# Designing a minibinder against tRNA 2-thiouridine synthesizing protein D

The target is tRNA 2-thiouridine synthesizing protein D from Gammaproteobacteria, part of a relay that delivers sulfur to tRNA.

Target sequence: MKYLINVSAPPSSQSSLSALRFCRALLKQEHELLRVFFYGEGVYNANSLLSPPSDENNMEQLWREFAQTHKVELVVCIAAAVRRGLLNEEEAQRYDKPASNIQAPFIVSGLGQLVEASVLADRTMTFS

Starting binder, 63 residues: GPREITPEEFAEAVSKYPNFVVEVDGEDPTLRSKDGNFVLKFEFDEDDAYDLLDQLEKLEAQQ

Here is the predicted structure of the unmutated complex.
């Protein structure tokens, strides 16, 4: 089956980790993961500046390593990210900001891409 | 130039596409596929609304 995974849960929520565990499990069961889409508070999972205590998970690092290992596309909603102060290099330039805090392998896109993926997927799961 | 689109106007525009519906309950609309496989409650933003409409138009143009 082809899955689309939406993450609206922030890195502080157990639901973000649950989403990552679900993604690992579906790939182990030989399902296809089209992409993981981050929206709402979920965009904070893409924050490259996350620096939690050493005994807590760094969800950006975990998602990044997962995507690099499995060649999975991580897509961040551009409007949700910008309004929360999350910018890649291009958006930081566009808004005349001195820094960016989204980097590869996270990419930014609009909600149109999410709808396109939902038509391609057999199942869409939302973690919030 | 383009005027601001409201959530209600967005819902009406989406109603032209057979596989999707928008429910407005307050300011944050819910976009839903009619097969039930996709549900998104989104923070209403005019750029997202136009991006969604553009994507729905592309999907309808595919045969």
């Amino acid at each position: 089956m082809k899955y689309l995974i939406n993450v609206s849960a922030p890195p502080s929520s157990q639901s973000s980790l649950s989403a990552l565990r679900f993604c690992r499990a579906l790939l182990k069961q030989e399902h296809e993961l089209l992409r993981v889409f981050f929206y709402g508070e979920g965009v904070y999972n893409a924050n490259s500046l996350l620096s939690p205590p050493s005994d807590e998970n760094n969800m950006e690092q975990l998602w990044r390593e997962f995507a690099q290992t499995h060649k999975v596309e991580l897509v961040v909603c551009i409007a949700a990210a910008v309004r929360r102060g999350l910018l890649n290099e291009e958006e930081a330039q566009r808004y005349d900001k001195p820094a960016s805090n989204i980097q590869a392998p996270f990419i930014v896109s609009g909600l149109g891409q999410l709808v396109e993926a939902s038509v391609l997927a057999d199942r869409t799961m939302t973690f919030s | 130039g383009p005027r601001e689109i409201t959530p209600e106007e967005f819902a009406e525009a989406v109603s032209k596409y057979p596989n999707f519906v928008v429910e407005v309950d307050g300011e944050d609309p819910t976009l839903r596929s009619k097969d039930g496989n996709f549900v998104l409650k989104f923070e209403f933003d005019e750029d997202d609304a136009y991006d969604l409409l553009d994507q729905l138009e592309k999907l309808e143009a595919q045969q």

The target's site centers on a largely hydrophobic helical stretch from Leu111 to Val119, with Tyr39 on a neighboring strand and Arg83 and Arg84 on another helix. The binder meets it with its strands, a loop and its second helix. Every structure and binding outcome here comes from prediction, and none from measurement. All mutations are in the binder.

## 1. Phe38Tyr + Leu52Lys

The binder's Phe38, on the third strand, rests against the target's Leu114, Val115 and Ser118, while Leu52, on the second helix, meets Leu111 and Val115. Does Phe38Tyr + Leu52Lys damage the interface?

Yes, predicted binding suffers badly, and no reliable bound arrangement emerges. Burying a hydroxyl and a charge against hydrophobic side chains is probably costly, though the blame cannot be divided.

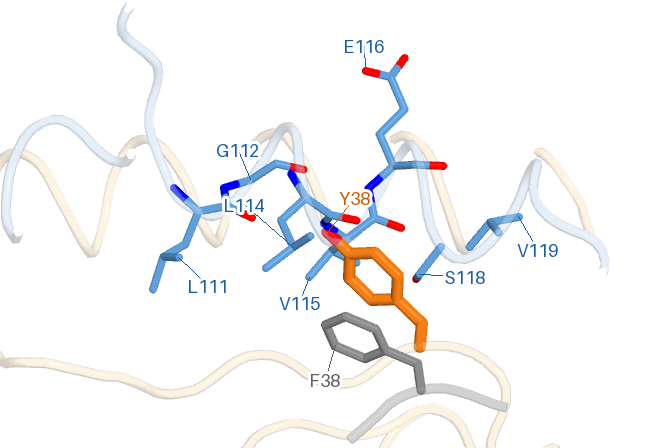
Phe38Tyr laid onto the earlier design's pose near the target's Leu114, Val115 and Ser118, with the old side chain gray, the new one orange and target residues blue. Here and below, any dashes link polar atoms that lie close in one sampled model; the discussion ignores those that don't recur across predictions.

## 2. Phe20Trp

Phe20, on the binder's first strand, touches the target's Val115 and Val119. Does binding get worse or better with Phe20Trp?

Far better, the prediction says, and this becomes the best design so far. Tryptophan keeps the same partners, and the binder's Leu59 now reaches Val119. The broader ring probably covers these valines more fully.

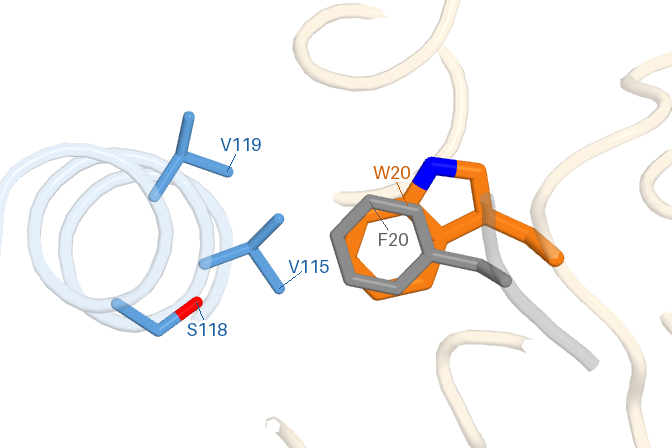
Phe20Trp with the target's Val115, Ser118 and Val119.

## 3. Leu52Val + Gln55Met

On the binder's second helix, Leu52 contacts the target's Leu111 and Val115, and Gln55 lies against Gly112, Val115 and Glu116. What does Leu52Val + Gln55Met do to affinity?

Predicted affinity increases, and both mutations join Trp20 in the best design so far. Each position keeps its partners. The binder's Asp48 gains a hydrogen bond to the target's Leu111 backbone, while Leu59 slips from Val119. Methionine may suit this nonpolar surface better, or valine may let the helix settle; neither is tested alone.

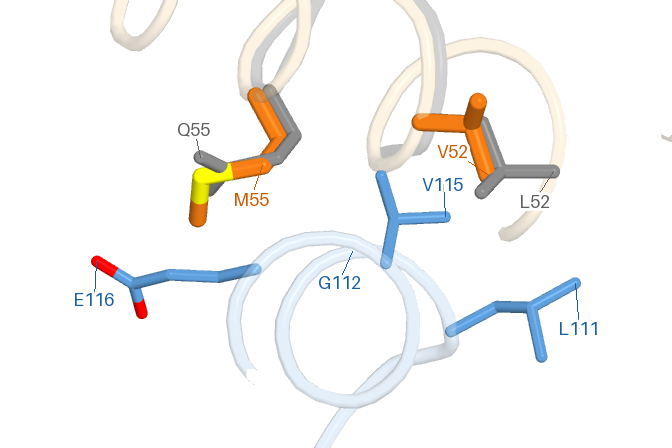
Leu52Val + Gln55Met with the target's Leu111, Gly112, Val115 and Glu116.

## 4. Asn37Lys

Asn37, in a binder loop, only grazes the target's Thr124. In what direction, if any, would Asn37Lys move binding?

Predicted binding stays put, so Asn37 remains. Lysine brushes the target's Asp122 and Thr124 without forming a salt bridge, and is probably too peripheral to matter.

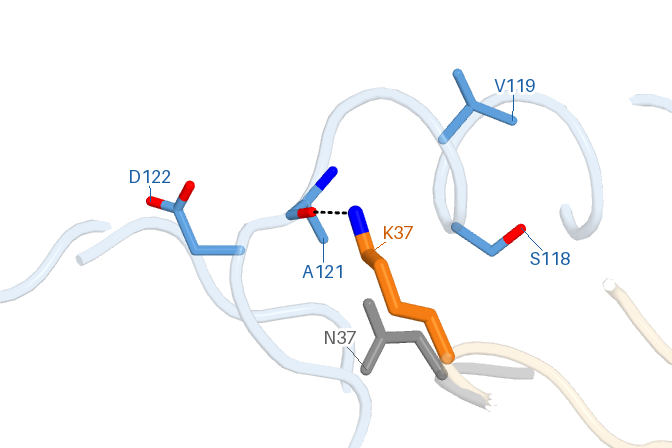
Asn37Lys near the target's Ser118, Val119, Ala121 and Asp122.

## 5. Lys41Thr

Lys41, on the binder's third strand, makes only glancing contact with the target's Tyr39. Does Lys41Thr do anything to binding at all?

Not really: it is computed to be neutral and is set aside. Threonine is just as loosely engaged, suggesting that this side chain contributes little.

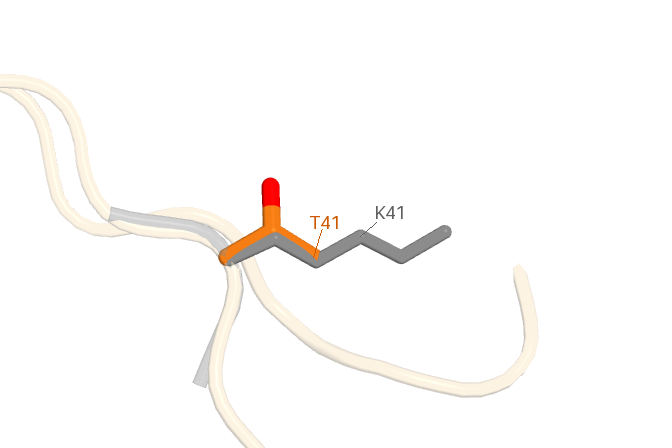
Lys41Thr, with no target residue close enough to draw.

## 6. Leu40Arg + Met55Ser

The binder's Leu40, on the third strand, nestles among the target's Tyr39, Leu111 and Leu114, while Met55 covers Gly112, Val115 and Glu116. Does Leu40Arg + Met55Ser strengthen binding?

No, modelled binding gets weaker, and the pair is dropped. Arginine hydrogen-bonds to the target's Ser8 and Thr126 but leaves Leu111 and Leu114. Serine hydrogen-bonds to Glu116 and the Gly112 backbone but leaves Val115. The new polar bonds apparently fail to repay the lost hydrophobic contact.

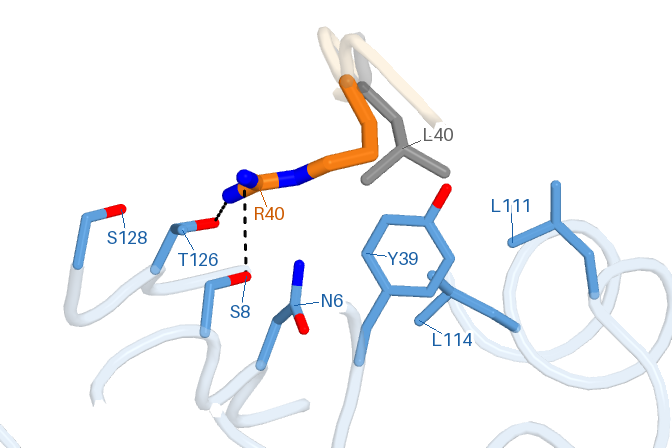
Leu40Arg with the target's Ser8, Tyr39, Leu111, Leu114 and Thr126.

## 7. Glu43Asp + Leu59Arg

Glu43, in a binder loop, forms salt bridges with the target's Arg83 and Arg84 and a backbone hydrogen bond to Tyr39. Leu59, on the second helix, skims Val115 and Val119. Does Glu43Asp + Leu59Arg harm the interface?

Yes, binding is expected to suffer greatly, so neither is kept. Aspartate preserves those bonds and arginine reaches the target's Val119, but the binder's Phe42 loses Tyr39, Met55 loses Val115, and Asp48 loses its hydrogen bond. Either the shorter acid or the new charge could be disturbing the fit.

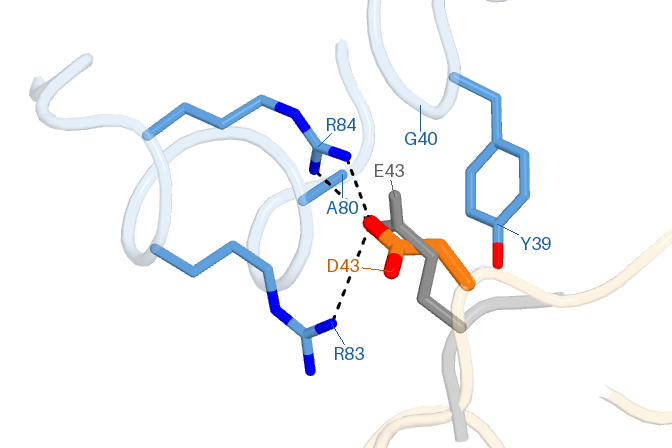
Glu43Asp with the target's Tyr39, Arg83 and Arg84.

## 8. Leu31Phe

Leu31, on the binder's second strand, hardly reaches the target's Val115. Is binding worse or better with Leu31Phe?

Most likely neither, by the prediction, and Leu31 stays. The ring does settle against Val115, while contact with the target's Tyr39 passes from the binder's Phe42 to Glu43. Val115 may already be well covered.

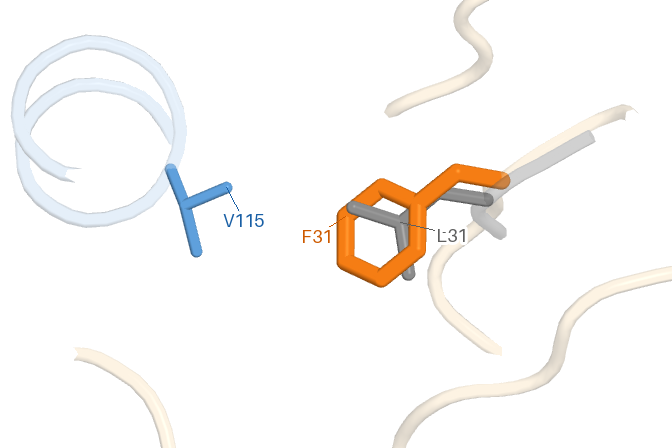
Leu31Phe beside the target's Val115.

## 9. Asp51Asn

Asp51, on the binder's second helix, touches the target's Gly110 and hydrogen-bonds to the backbone of Leu111 and Gly112. How does Asp51Asn affect affinity?

There is no discernible effect on computed affinity, and Asp51 is retained. Asparagine makes the same contacts, although the binder's Met55 loses the target's Val115. Accepting backbone hydrogen bonds here evidently requires no charge.

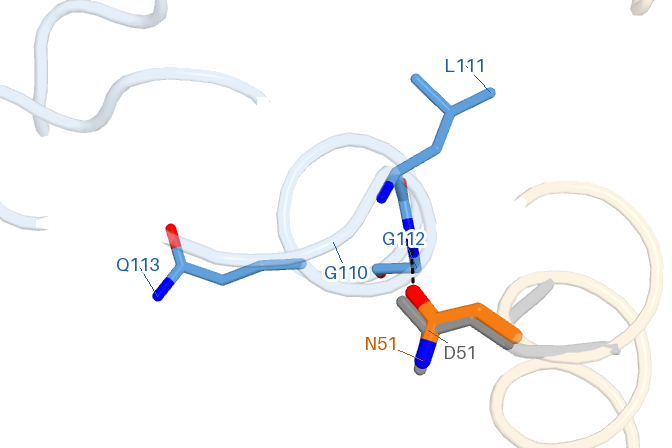
Asp51Asn with the target's Gly110, Leu111, Gly112 and Gln113.

## 10. Glu43Met + Leu59Ile

The binder's Glu43 engages the target's Tyr39, Arg83 and Arg84, while Leu59 sits at the fringe of Val115 and Val119. Which way, if any, would Glu43Met + Leu59Ile move binding?

Sharply downward in the prediction, and the pair is discarded. Methionine still touches the target's Arg83 but loses the salt bridges and the Tyr39 bond, and isoleucine remains marginal. The binder's Asp45 pairs with Arg83 instead, and Asp48 loses its hydrogen bond. Removing the charge probably explains part of the decline.

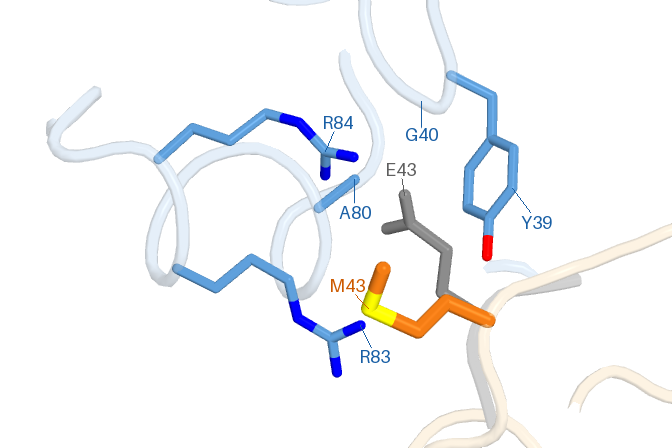
Glu43Met with the target's Tyr39, Arg83 and Arg84.

## 11. Asp48Met

Asp48, on the binder's second helix, lies against the target's Leu111 and hydrogen-bonds to its backbone. Does Asp48Met make any difference?

Yes, it greatly weakens predicted binding and is rejected. Methionine touches the target's Tyr39, Ala79 and Leu111 but forfeits the hydrogen bond. The binder's Trp20 loses Val119 and Asp45 loses Ala79, so the longer side chain may be wedging the binder out of position.

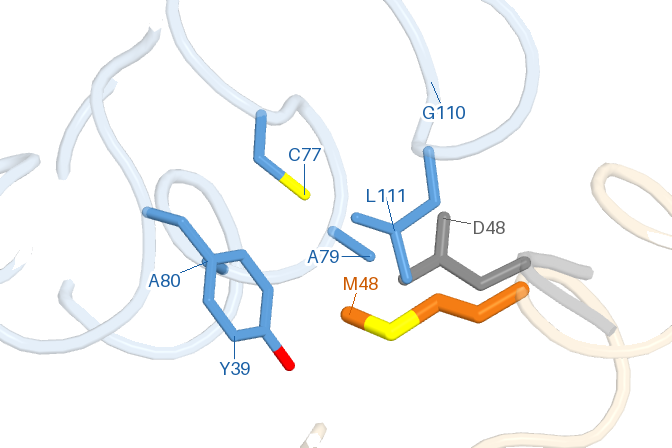
Asp48Met with the target's Tyr39, Ala79 and Leu111.

## 12. Glu43Met

The binder's Glu43 pairs with the target's Arg83 and Arg84. Does Glu43Met on its own strengthen binding?

No, predicted binding weakens, so glutamate stays. The backbone bond to the target's Tyr39 survives, but the salt bridges go, as does the hydrogen bond from the binder's Asp48. Asp45 pairs with Arg83, apparently an inadequate substitute. The decline is smaller than in step 10, suggesting that Leu59Ile added harm there.

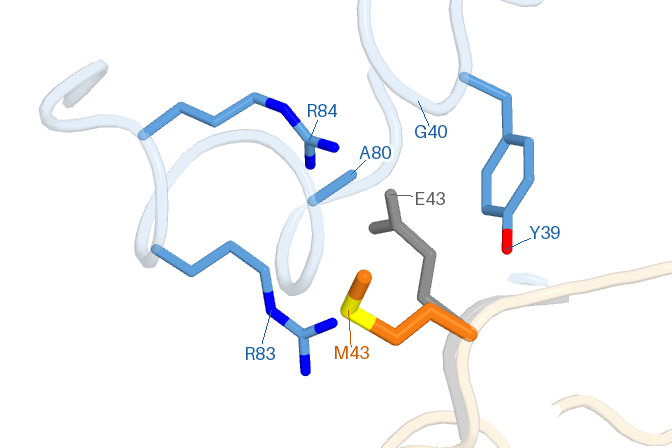
Glu43Met near the target's Tyr39, Ala80, Arg83 and Arg84.

## 13. Asp48Ala + Val52Ile

The binder's Asp48 bonds to the target's Leu111 backbone, and Val52 touches Leu111 and Val115. Does Asp48Ala + Val52Ile damage the interface?

No, predicted binding holds, though without a gain the pair is not adopted. Alanine gives up the hydrogen bond and only grazes Leu111, while isoleucine keeps valine's partners. That bond therefore seems dispensable, unless isoleucine compensates, and methionine's trouble in step 11 may have been bulk.

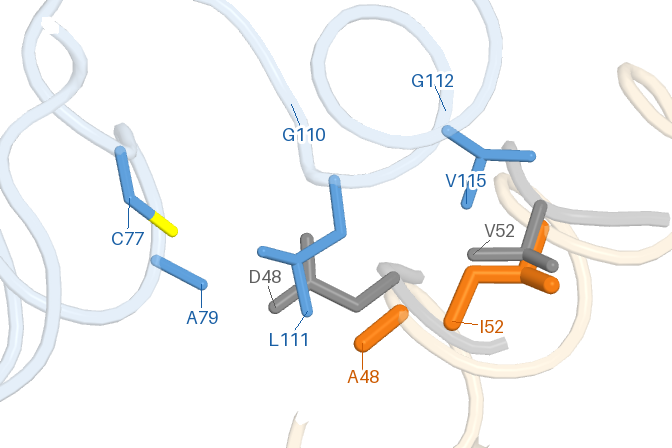
Asp48Ala + Val52Ile with the target's Ala79, Gly110, Leu111 and Val115.

## 14. Glu43Trp

Besides its salt bridges, the binder's Glu43 leans against the target's Arg83. Does binding get worse or better with Glu43Trp?

Worse, according to the prediction, and glutamate again remains. Tryptophan keeps the Arg83 contact and the backbone bond to Tyr39, and the binder's Asp45 pairs with Arg83. Like methionine, the ring seems unable to replace a negative charge beside the arginines.

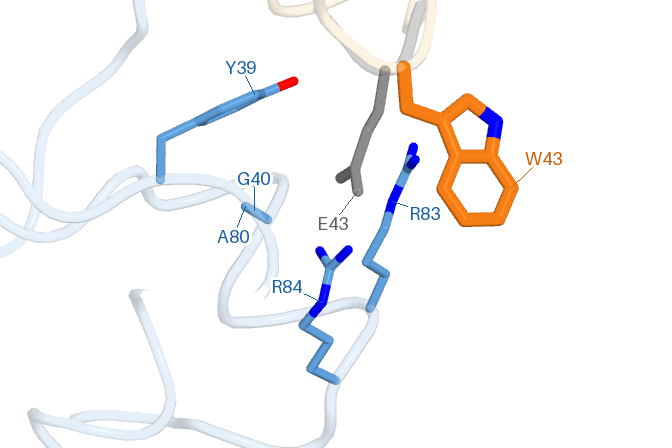
Glu43Trp with the target's Tyr39, Arg83 and Arg84.

## 15. Met55Phe + Leu59Asp

The binder's Met55 spans the target's Gly112, Val115 and Glu116, and Leu59 brushes Val115 and Val119. What effect does Met55Phe + Leu59Asp have on affinity?

Modelled affinity decreases, and both are dropped. Phenylalanine trades the target's Gly112 for Val119, and aspartate makes no lasting contact. The rigid ring may fit less well, or the acid may be unwelcome near the valines.

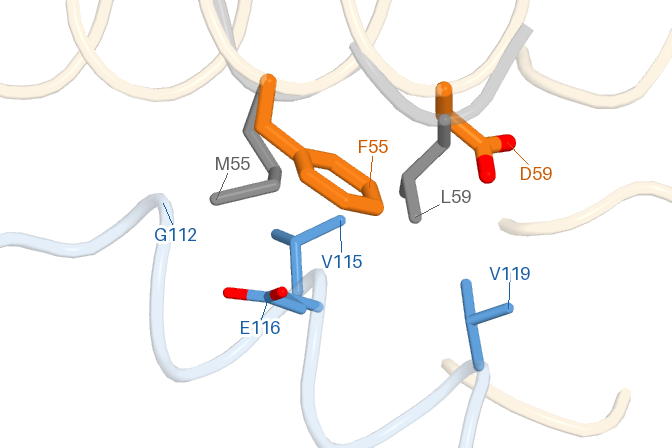
Met55Phe + Leu59Asp with the target's Gly112, Val115, Glu116 and Val119.

## 16. Phe44Ala

Phe44, in the binder's loop, scarcely meets the target's Arg83. Where, if anywhere, would Phe44Ala move binding?

Downward, as computed, so Phe44 stays. Alanine is equally peripheral, but other contacts shift. The binder's Asp45 moves from the target's Ala79 to Arg83, Asp48 hydrogen-bonds to Tyr39, Phe42 loses Tyr39 and Trp20 loses Val119. The ring may support the binder's own shape.

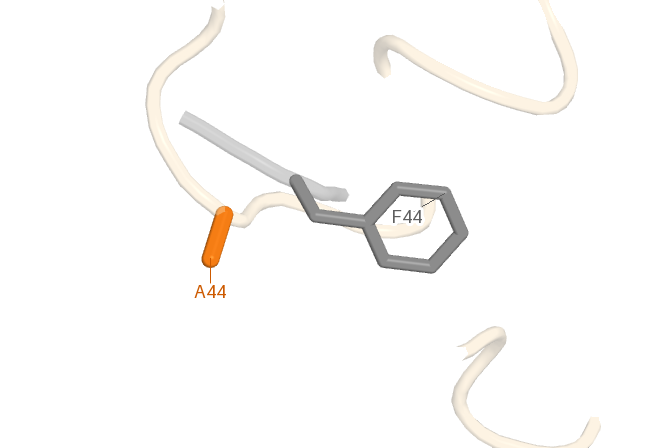
Phe44Ala, with no target residue near enough to show.

## 17. Asp48Gly + Leu59Glu

The binder's Asp48 bonds to the target's Leu111 backbone, while Leu59 lightly touches Val115 and Val119. Does Asp48Gly + Leu59Glu affect binding at all?

Yes, it weakens predicted binding severely, and neither is kept. Glycine loses the hydrogen bond, and glutamate reaches the target's Val119 while the binder's Trp20 loses it. Since alanine was tolerated in step 13, glycine may be loosening the helix, or glutamate may be disrupting the hydrophobic edge.

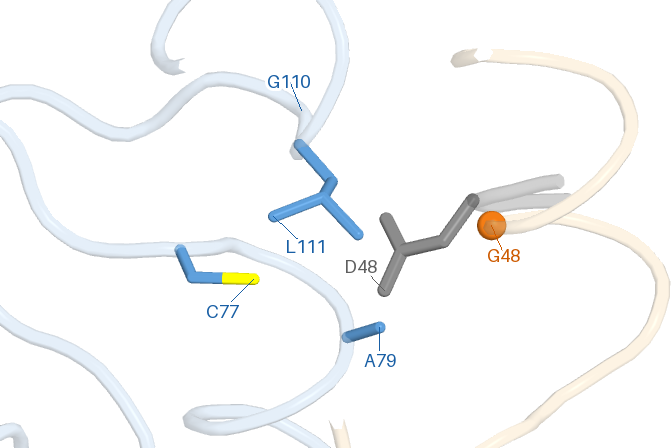
Asp48Gly with the target's Cys77, Ala79, Gly110 and Leu111.

## What this target wants

The best design overall comes from step 3 and carries Phe20Trp + Leu52Val + Gln55Met. It is predicted to bind far better than the start, with a confidently modelled interface.

Final sequence: GPREITPEEFAEAVSKYPNWVVEVDGEDPTLRSKDGNFVLKFEFDEDDAYDVLDMLEKLEAQQ

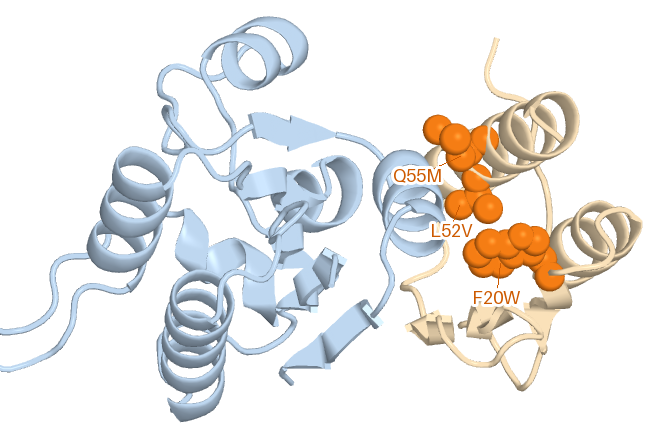
The final complex, with the target pale blue, the binder pale orange and the side chains that differ from the start as orange spheres.

The predictions favor hydrophobic cover over the target's Tyr39, Leu111, Leu114, Val115 and Val119. The binder's Trp20 is the clearest single gain, alongside Phe38, Leu40, Phe42, a compact aliphatic residue at 52 and methionine at 55.

They also favor glutamate at binder position 43, facing the target's Arg83 and Arg84, and a hydrogen-bond acceptor at 51 for the Leu111 and Gly112 backbone. Position 48 suits aspartate, or alanine when paired with Ile52. The substitutions tried at 31, 37 and 41 make little difference.

The predictions disfavor hydrophobic replacements at 43, methionine at 48 and loss of the Phe44 ring. On evidence from paired mutations only, they also argue against polar groups in the hydrophobic patch, glycine at 48 and replacing Leu59.